# Reading a nanobody interface with ferrous iron transport protein A

The starting design is a 121-residue nanobody (VHH) that sits against bacterial ferrous iron transport protein A, using its framework and all three CDR loops. Every structure and binding effect described here is computed, not measured.

Target sequence: MPLAMTGPGQEVVLKAINWGPKMKKRLQDMGLTPGVKVSVISNNNNGAFILDVRGSRLVLGGMVAHQILVDIA

Starting nanobody: QVQLVETGGGSVQAGDSLTLSCAASERLSGFDILGWYRQVPGKEREPVAALIVESGSTNYADSVEGRFTISRDNAKNTMYLRMSSLKPEDTAVYYCAAIKISDGGDLKYYWGQGTQVTVSS

Structure prediction before any mutation:
Amino acid sequence: MPLAMTGPGQEVVLKAINWGPKMKKRLQDMGLTPGVKVSVISNNNNGAFILDVRGSRLVLGGMVAHQILVDIA
Amino acid sequence: QVQLVETGGGSVQAGDSLTLSCAASERLSGFDILGWYRQVPGKEREPVAALIVESGSTNYADSVEGRFTISRDNAKNTMYLRMSSLKPEDTAVYYCAAIKISDGGDLKYYWGQGTQVTVSS
Repeated sequence: MPLAMTGPGQEVVLKAINWGPKMKKRLQDMGLTPGVKVSVISNNNNGAFILDVRGSRLVLGGMVAHQILVDIA
Repeated sequence: QVQLVETGGGSVQAGDSLTLSCAASERLSGFDILGWYRQVPGKEREPVAALIVESGSTNYADSVEGRFTISRDNAKNTMYLRMSSLKPEDTAVYYCAAIKISDGGDLKYYWGQGTQVTVSS
């Protein structure tokens, strides 16, 4: 499922990042690696997704998030 | 203003097939994600199928994978959910949805009114 279709309180598992190598590396360096468990905190707060990844908060824009695929845990 | 209208819901028996339609008031190519959600009374809406407009890639919830198919007809501005091998657990209100990335990078969500699907054992 696209991350864009998820909502607050959902637990998801990262499946894929459908971006080019530079953006994909940046996202993976922030902890978004395949198989990581992610909690959705907010799905559109100020135009951004707020995620919890291993206890750290990530803020992703909607443009970035719509090309990130997850499974619902 | 974007309008989405679902049709094709109804009552069927377990093992039957049913196809839902969702007509859009705008070109489907103007959206970024097309999808279907469902909601059981007392529970939150859950996504069941998605189509990424740019690539044409489809994605499904595990509970419906292999049984449900999302598709579109761009000439008719209509998306579909083909549901086969229906189970009583598929009983829900089904909503079509469209997601657009606005100029500011925000996501805008557009919803249909919902259509009831009831599957009897």

Numbering runs sequentially along each chain, not by an antibody scheme. The target's N-terminal segment, Met1 to Met5, lies against the binder's Ile33, Pro47, Ala50, Ile52, Asn59 and Ile99, while binder Tyr37 and Tyr109 hydrogen-bond to its backbone. In CDR3, Ile101 and Leu107 meet the target helix bearing Gly62, Met63 and His66.

Each trial changes the parent, the best design so far, and is compared with it.

## Trial 1

Should A50V with I52F go into affinity maturation?

No; the pair is predicted to undermine binding severely. In the parent, these CDR2 residues both touch target Pro2, and Ala50 also meets Met5. Enlarging both may crowd the site, but the variant has no reliable placement to confirm this.

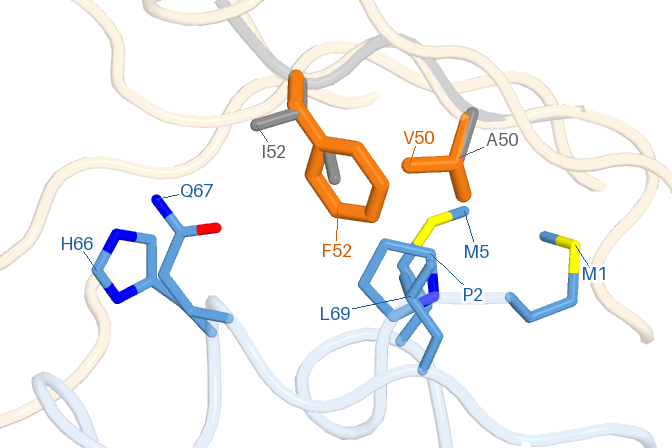
A50V and I52F on the parent's pose near target Pro2 and Met5, with old side chains gray, new ones orange and target residues blue. Throughout, dashed lines are the polar contacts of just the one model drawn; a bond that most other predictions lack is treated as absent in the text.

## Trial 2

Do I33K, N59G and D106G together leave binding better or worse?

Far worse, by prediction, and the binding mode becomes uncertain. Lysine puts a charge where Ile33 meets target Pro2, Met5 and His66. The glycines remove side chains that touch target Met1 and Gly47, respectively. Any of these could be responsible.

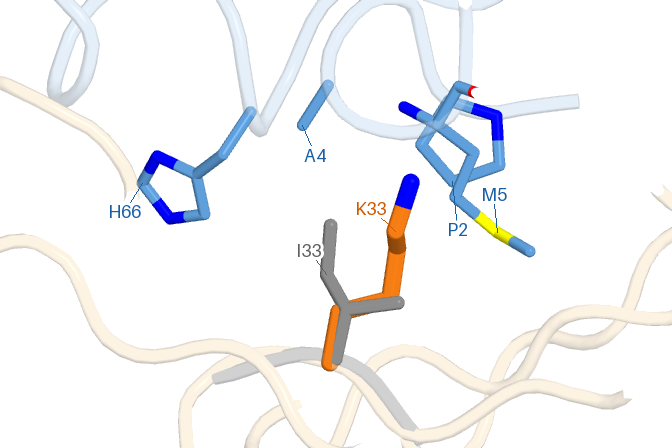
I33K on the parent's pose beside target Pro2, Met5 and His66.

## Trial 3

True or false: G35R with G105L strengthens binding?

False; modelled binding gets much weaker, with no dependable pose. Binder Gly35 only grazes target Met5, and Gly105 skims target Gly62 and Met63. Light contact need not mean spare room, and one or both large replacements may not fit.

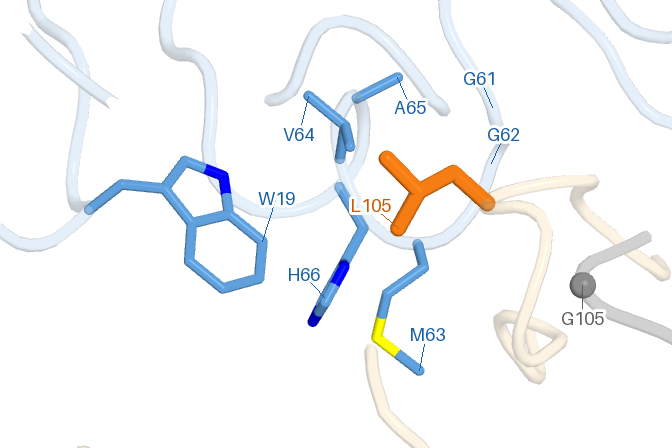
G105L on the parent's pose beside target Gly62 and Met63.

## Trial 4

Should I33L, G35N and E54G be carried forward?

No; they are predicted to weaken binding greatly and leave the pose unresolved. Leucine reshapes the contact with target Pro2, Met5 and His66, asparagine adds a polar group near Met5, and glycine removes a faint contact with Gln67. Disturbance around Met5 is one possible cause.

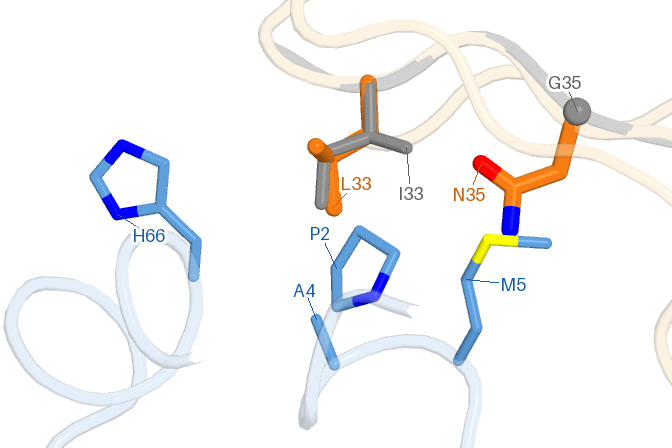
I33L and G35N on the parent's pose near target Pro2 and Met5.

## Trial 5

Is binding better or worse with N59S and G105E?

Worse in the prediction, though the drop is less severe than the earlier ones. Serine shortens the side chain touching target Met1, and glutamate adds a long acid beside target Gly62 and Met63. Without a trustworthy pose, the cause stays open.

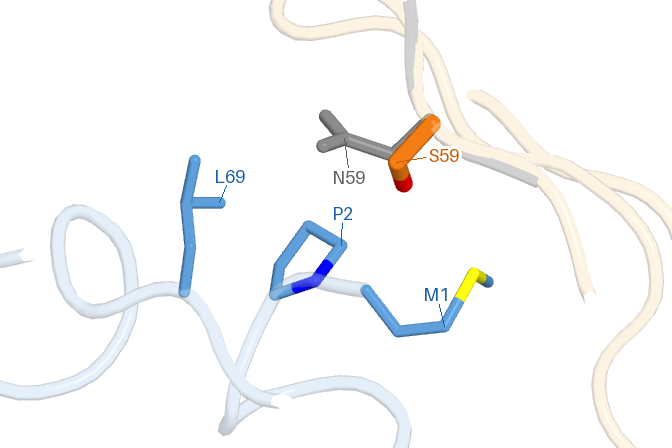
N59S on the parent's pose near target Met1, Pro2 and Leu69.

## Trial 6

True or false: D32R, N59Y and D106Y together strengthen binding?

True; predicted binding improves greatly, and this variant becomes the parent. Arg32 reaches target Met63, whereas Asp32 has no lasting contact. Tyr59 keeps target Met1 and adds Pro2 and Leu69, a nonpolar patch that suits an aromatic ring. Tyr106 stays against target Gly47 but gives up the aspartate's hydrogen bond to its backbone. Broader coverage plausibly helps, though no single change can claim the gain.

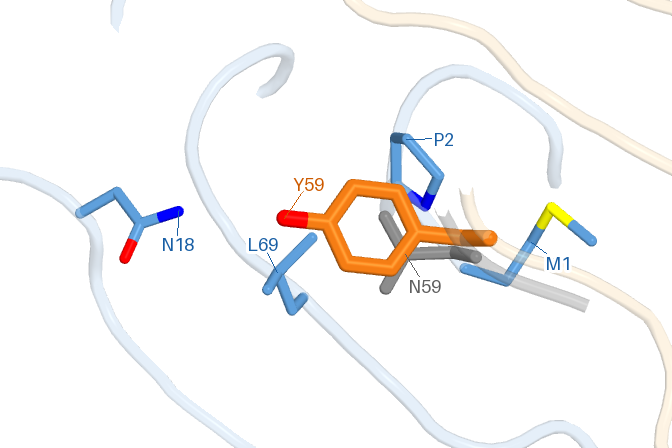
N59Y beside target Met1, Pro2 and Leu69.

## Trial 7

Do A50L and G105A belong in the next round?

No; computed binding falls sharply, and the nanobody adopts a different pose. Position 50 leaves target Pro2 and Met5 for Trp19 and Met63. Ala105 has no stable contact, losing the backbone hydrogen bond that Gly105 makes with target Gly62 in the parent. Together with trial 1, this suggests that position 50 has little room, although neither trial changes it alone.

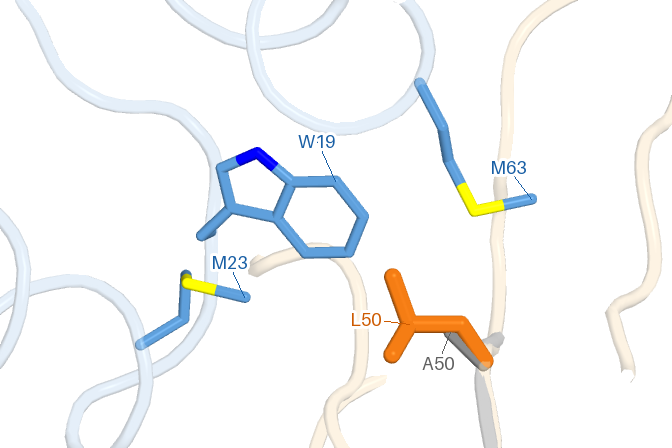
A50L near target Trp19 and Met63, with the parent laid onto the new pose.

## Trial 8

Does Y109D leave binding better or worse?

Much worse, as modelled, and no convincing pose remains. Tyr109 in the parent's CDR3 hydrogen-bonds to the backbone of target Ala4 and rests against Asn44. A short, charged aspartate probably replaces neither the tyrosine's reach nor its ring surface.

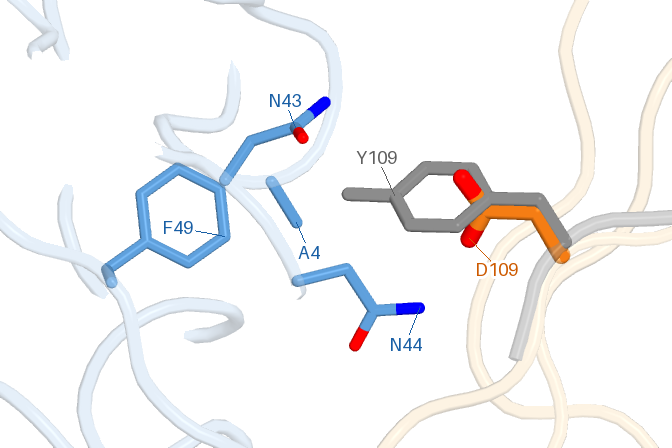
Y109D on the parent's pose near target Ala4 and Asn44.

## Trial 9

True or false: Y59F strengthens binding?

False; predicted binding is essentially unchanged, and the parent stays. Phenylalanine covers the same target residues, Met1, Pro2 and Leu69, although binder Ile33 loses touch with target His66. The hydroxyl at position 59 appears dispensable.

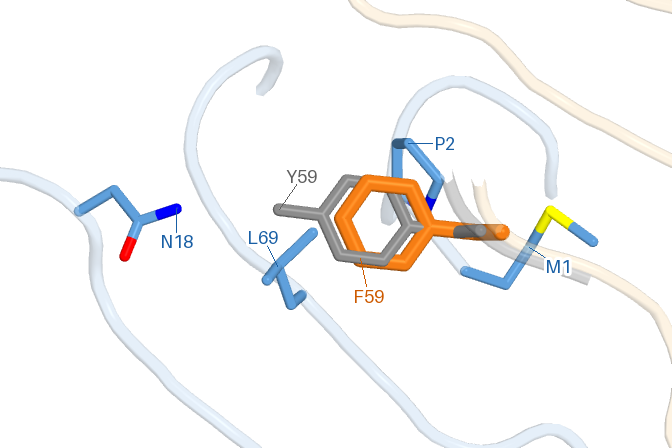
Y59F beside target Met1, Pro2 and Leu69.

## Trial 10

Should I33M with I52Y go into affinity maturation?

They are optional; computed binding seems unaffected, so neither is kept here. Tyr52 retains target Pro2 and adds His66, including a hydrogen bond to its backbone. Met33 keeps Pro2 but trades Met5 and His66 for Ala4.

Elsewhere, binder Arg32 shifts from target Met63 to His66, and Gly105 gains a backbone hydrogen bond with Met63. Binder Tyr59 loses target Met1, and Ile99 loses Ala4. The gains and losses may cancel.

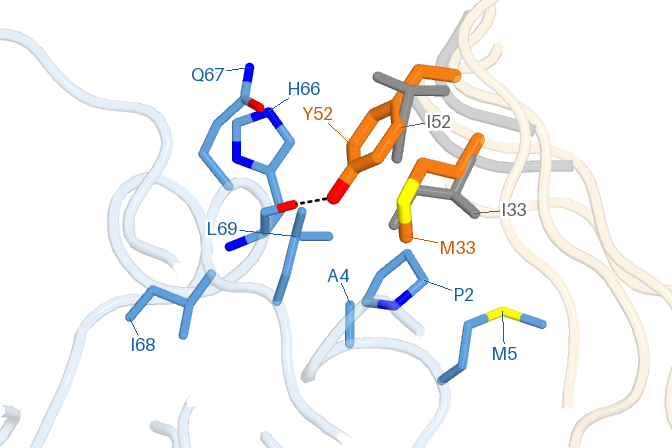
I33M and I52Y near target Pro2, Ala4 and His66.

## Trial 11

Is binding better or worse with G105D?

Better, by prediction, and this becomes the parent. Asp105 keeps the backbone hydrogen bond with target Gly62, contacts Gly61 and Met63, and adds hydrogen bonds to the backbone of Gly62 and Met63. These two residues begin a helix, where exposed backbone NH groups suit a short carboxylate, so helix capping is a likely explanation. Binder Tyr109 also gains contact with target Asn43.

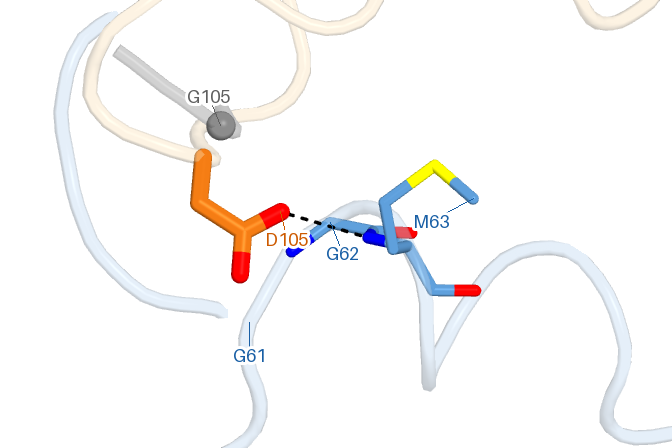
G105D beside target Gly61, Gly62 and Met63.

## Trial 12

True or false: I33M, Y59N and L107G together strengthen binding?

False; binding is expected to be far weaker. Met33 adds target Ala4 to its contacts, and binder Arg32 gains His66, but Asn59 no longer reaches Leu69. Gly107 gives up the leucine's hold on target Ala4, Phe49 and Gly62, and only brushes the Asn45 to Gly47 loop.

Binder Ile52 also loses target Pro2, Ile99 loses Ala4, and Asp105 loses its side-chain hydrogen bond to Gly62. Stripping nonpolar bulk from positions 59 and 107 probably loosens the interface.

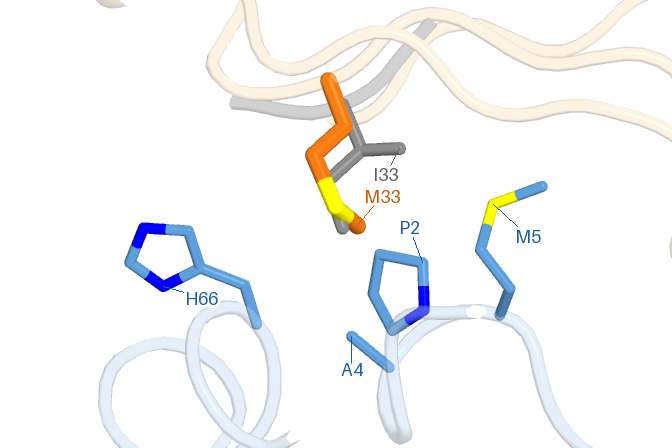
I33M beside target Pro2, Ala4, Met5 and His66.

## Trial 13

Does K100D belong in the next round?

It is optional; predicted binding is about the same, and the parent stands. Neither lysine nor aspartate at this CDR3 position makes sustained contact with the target, which may be why reversing the charge matters so little.

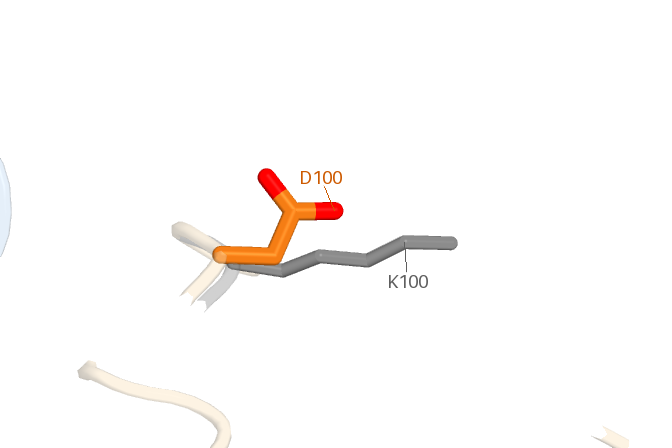
K100D, with no target residue close enough to be drawn.

## Trial 14

Do I52Y and S57E leave binding better or worse?

Better in the model, and both enter the new parent. Where Ile52 meets only target Pro2, Tyr52 also covers His66 and Leu69 and hydrogen-bonds to the His66 backbone. Position 57, also in CDR2, has no steady contact before or after. Binder Arg32 gains target His66 as Ile33 loses it, and binder Asp62 no longer lies near the like-charged target Asp71.

The contacts point toward the tyrosine, but it is never tested alone, and with I33M in trial 10 it brings no net gain.

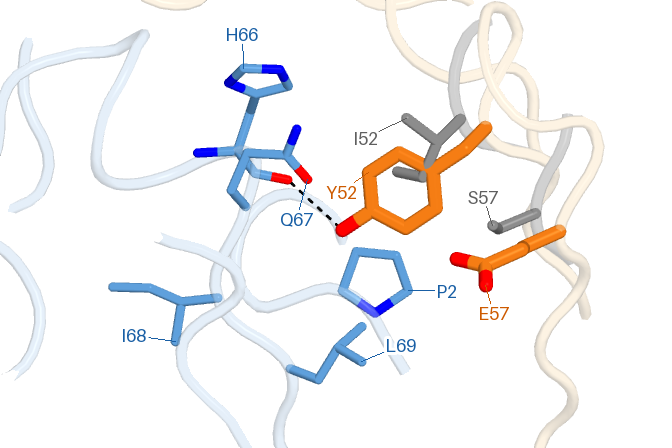
I52Y and S57E near target Pro2, His66 and Leu69.

## Trial 15

True or false: G35S, I101V and L107V together strengthen binding?

False; computed binding drops steeply, and the placement becomes unreliable. Serine adds a polar group near target Met5. The valines shorten Ile101, which lies against target Gly62, Met63 and His66, and Leu107, which meets Ala4, Phe49 and Gly62. Lost reach or crowding at position 35 could each explain the drop.

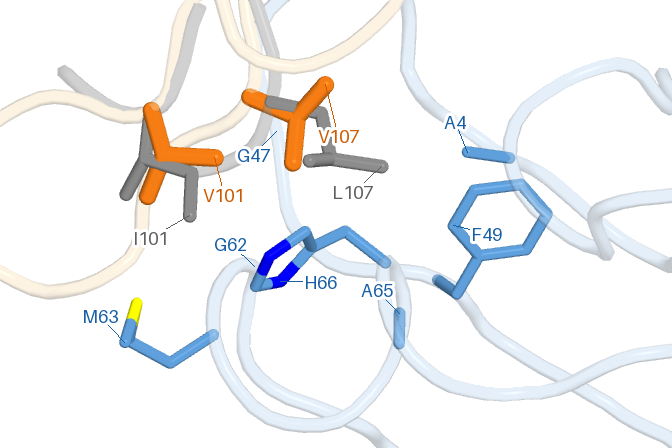
I101V and L107V on the parent's pose near target Phe49, Gly62 and His66.

## Trial 16

Should R32F with I33W be carried forward?

No; the pair is predicted to damage binding badly, with no well-defined pose. In the parent's CDR1, Arg32 lies along target Met63 and His66, and Ile33 touches Pro2. Two adjacent rigid aromatics may be too bulky here.

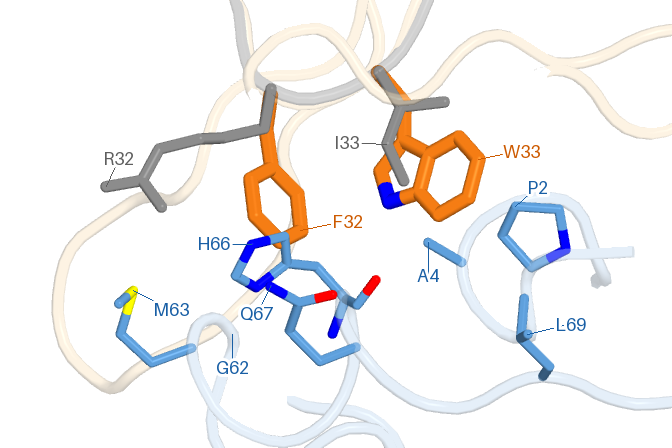
R32F and I33W on the parent's pose near target Pro2, Met63 and His66.

## Trial 17

With Tyr52 and Asp105 now in place, does Y59F leave binding better or worse?

Neither; predicted binding looks about equal, and Tyr59 stays. Both rings contact target Met1, Pro2 and Leu69, again suggesting that the ring matters more than the hydroxyl.

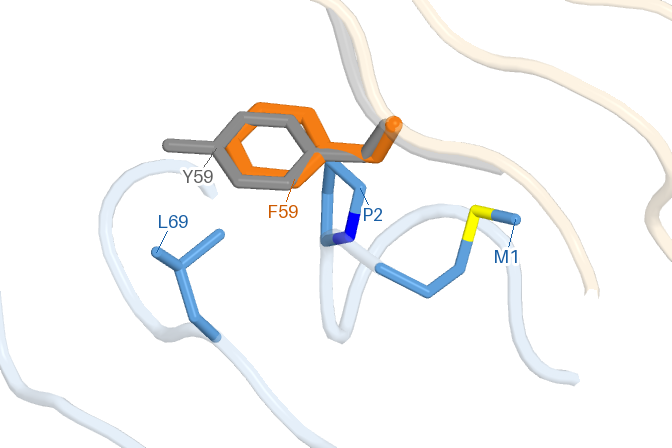
Y59F next to target Met1, Pro2 and Leu69.

## Trial 18

True or false: Y52R strengthens binding?

False; modelled binding is much weaker, and the pose cannot be trusted. Tyr52 spans target Pro2, His66 and Leu69 and hydrogen-bonds to the His66 backbone. Arginine can also donate hydrogen bonds, but its flexible, charged side chain probably suits this largely nonpolar patch less well than tyrosine or isoleucine.

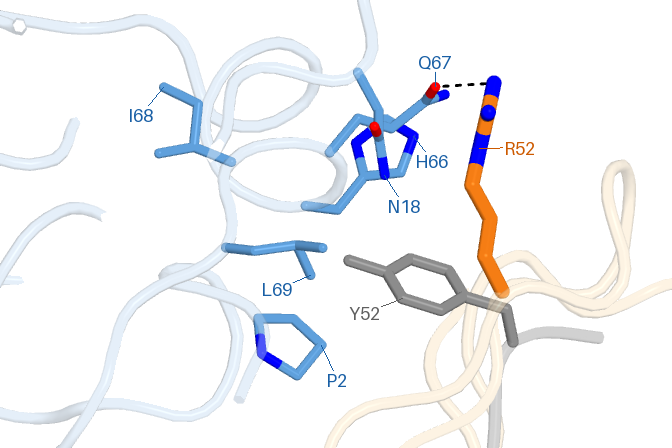
Y52R beside target Pro2, His66 and Leu69.

## Trial 19

Should I99S, D105Y and Y106T go into affinity maturation?

No; they are expected to undermine binding severely and leave no credible pose. Serine replaces the nonpolar group against target Ala4, tyrosine removes the carboxylate bonded to the Gly62 and Met63 backbone, and threonine removes the ring against Asn46 and Gly47. Losing the apparent helix cap is a plausible cause, but it is not isolated.

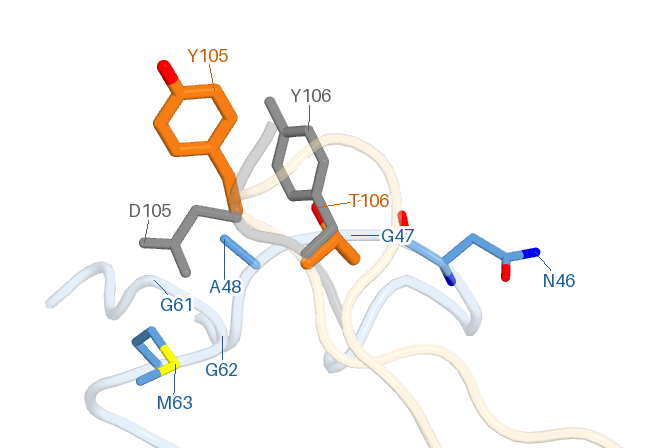
D105Y and Y106T on the parent's pose near target Asn46, Gly47, Gly62 and Met63.

## What this target wants from a binder

The best design comes from trial 14 and carries D32R, I52Y, S57E, N59Y, G105D and D106Y. It is predicted to bind far better than the start, with a confidently modelled interface.

Final nanobody: QVQLVETGGGSVQAGDSLTLSCAASERLSGFRILGWYRQVPGKEREPVAALYVESGETYYADSVEGRFTISRDNAKNTMYLRMSSLKPEDTAVYYCAAIKISDGDYLKYYWGQGTQVTVSS

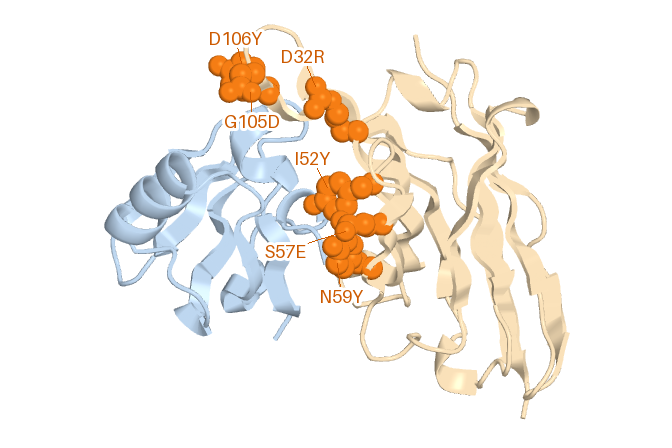
The final complex, with the target pale blue, the binder pale orange and side chains that differ from the start as orange spheres.

The predictions favor aromatic coverage of the target's Met1, Pro2, His66 and Leu69: tyrosine at binder position 52 and tyrosine or phenylalanine at 59. They also favor Asp105 at the start of the target's Gly62 helix and Tyr109 at the Ala4 backbone, both supported by single changes. Arg32 against target Met63 and His66, and Tyr106 against Asn46 and Gly47, are supported only as part of a group.

The favored designs keep nonpolar Ile33, Ile99, Ile101 and Leu107, small Gly35 and Ala50, and the untested framework contacts of Tyr37 and Pro47 with target Met5. Position 100 tolerates either charge.

The predictions argue most directly against arginine at 52 and aspartate at 109. With less certainty, because the changes come in combinations, they also disfavor enlarging 35 or 50, shortening 101 or 107, and placing bulky aromatics at both 32 and 33.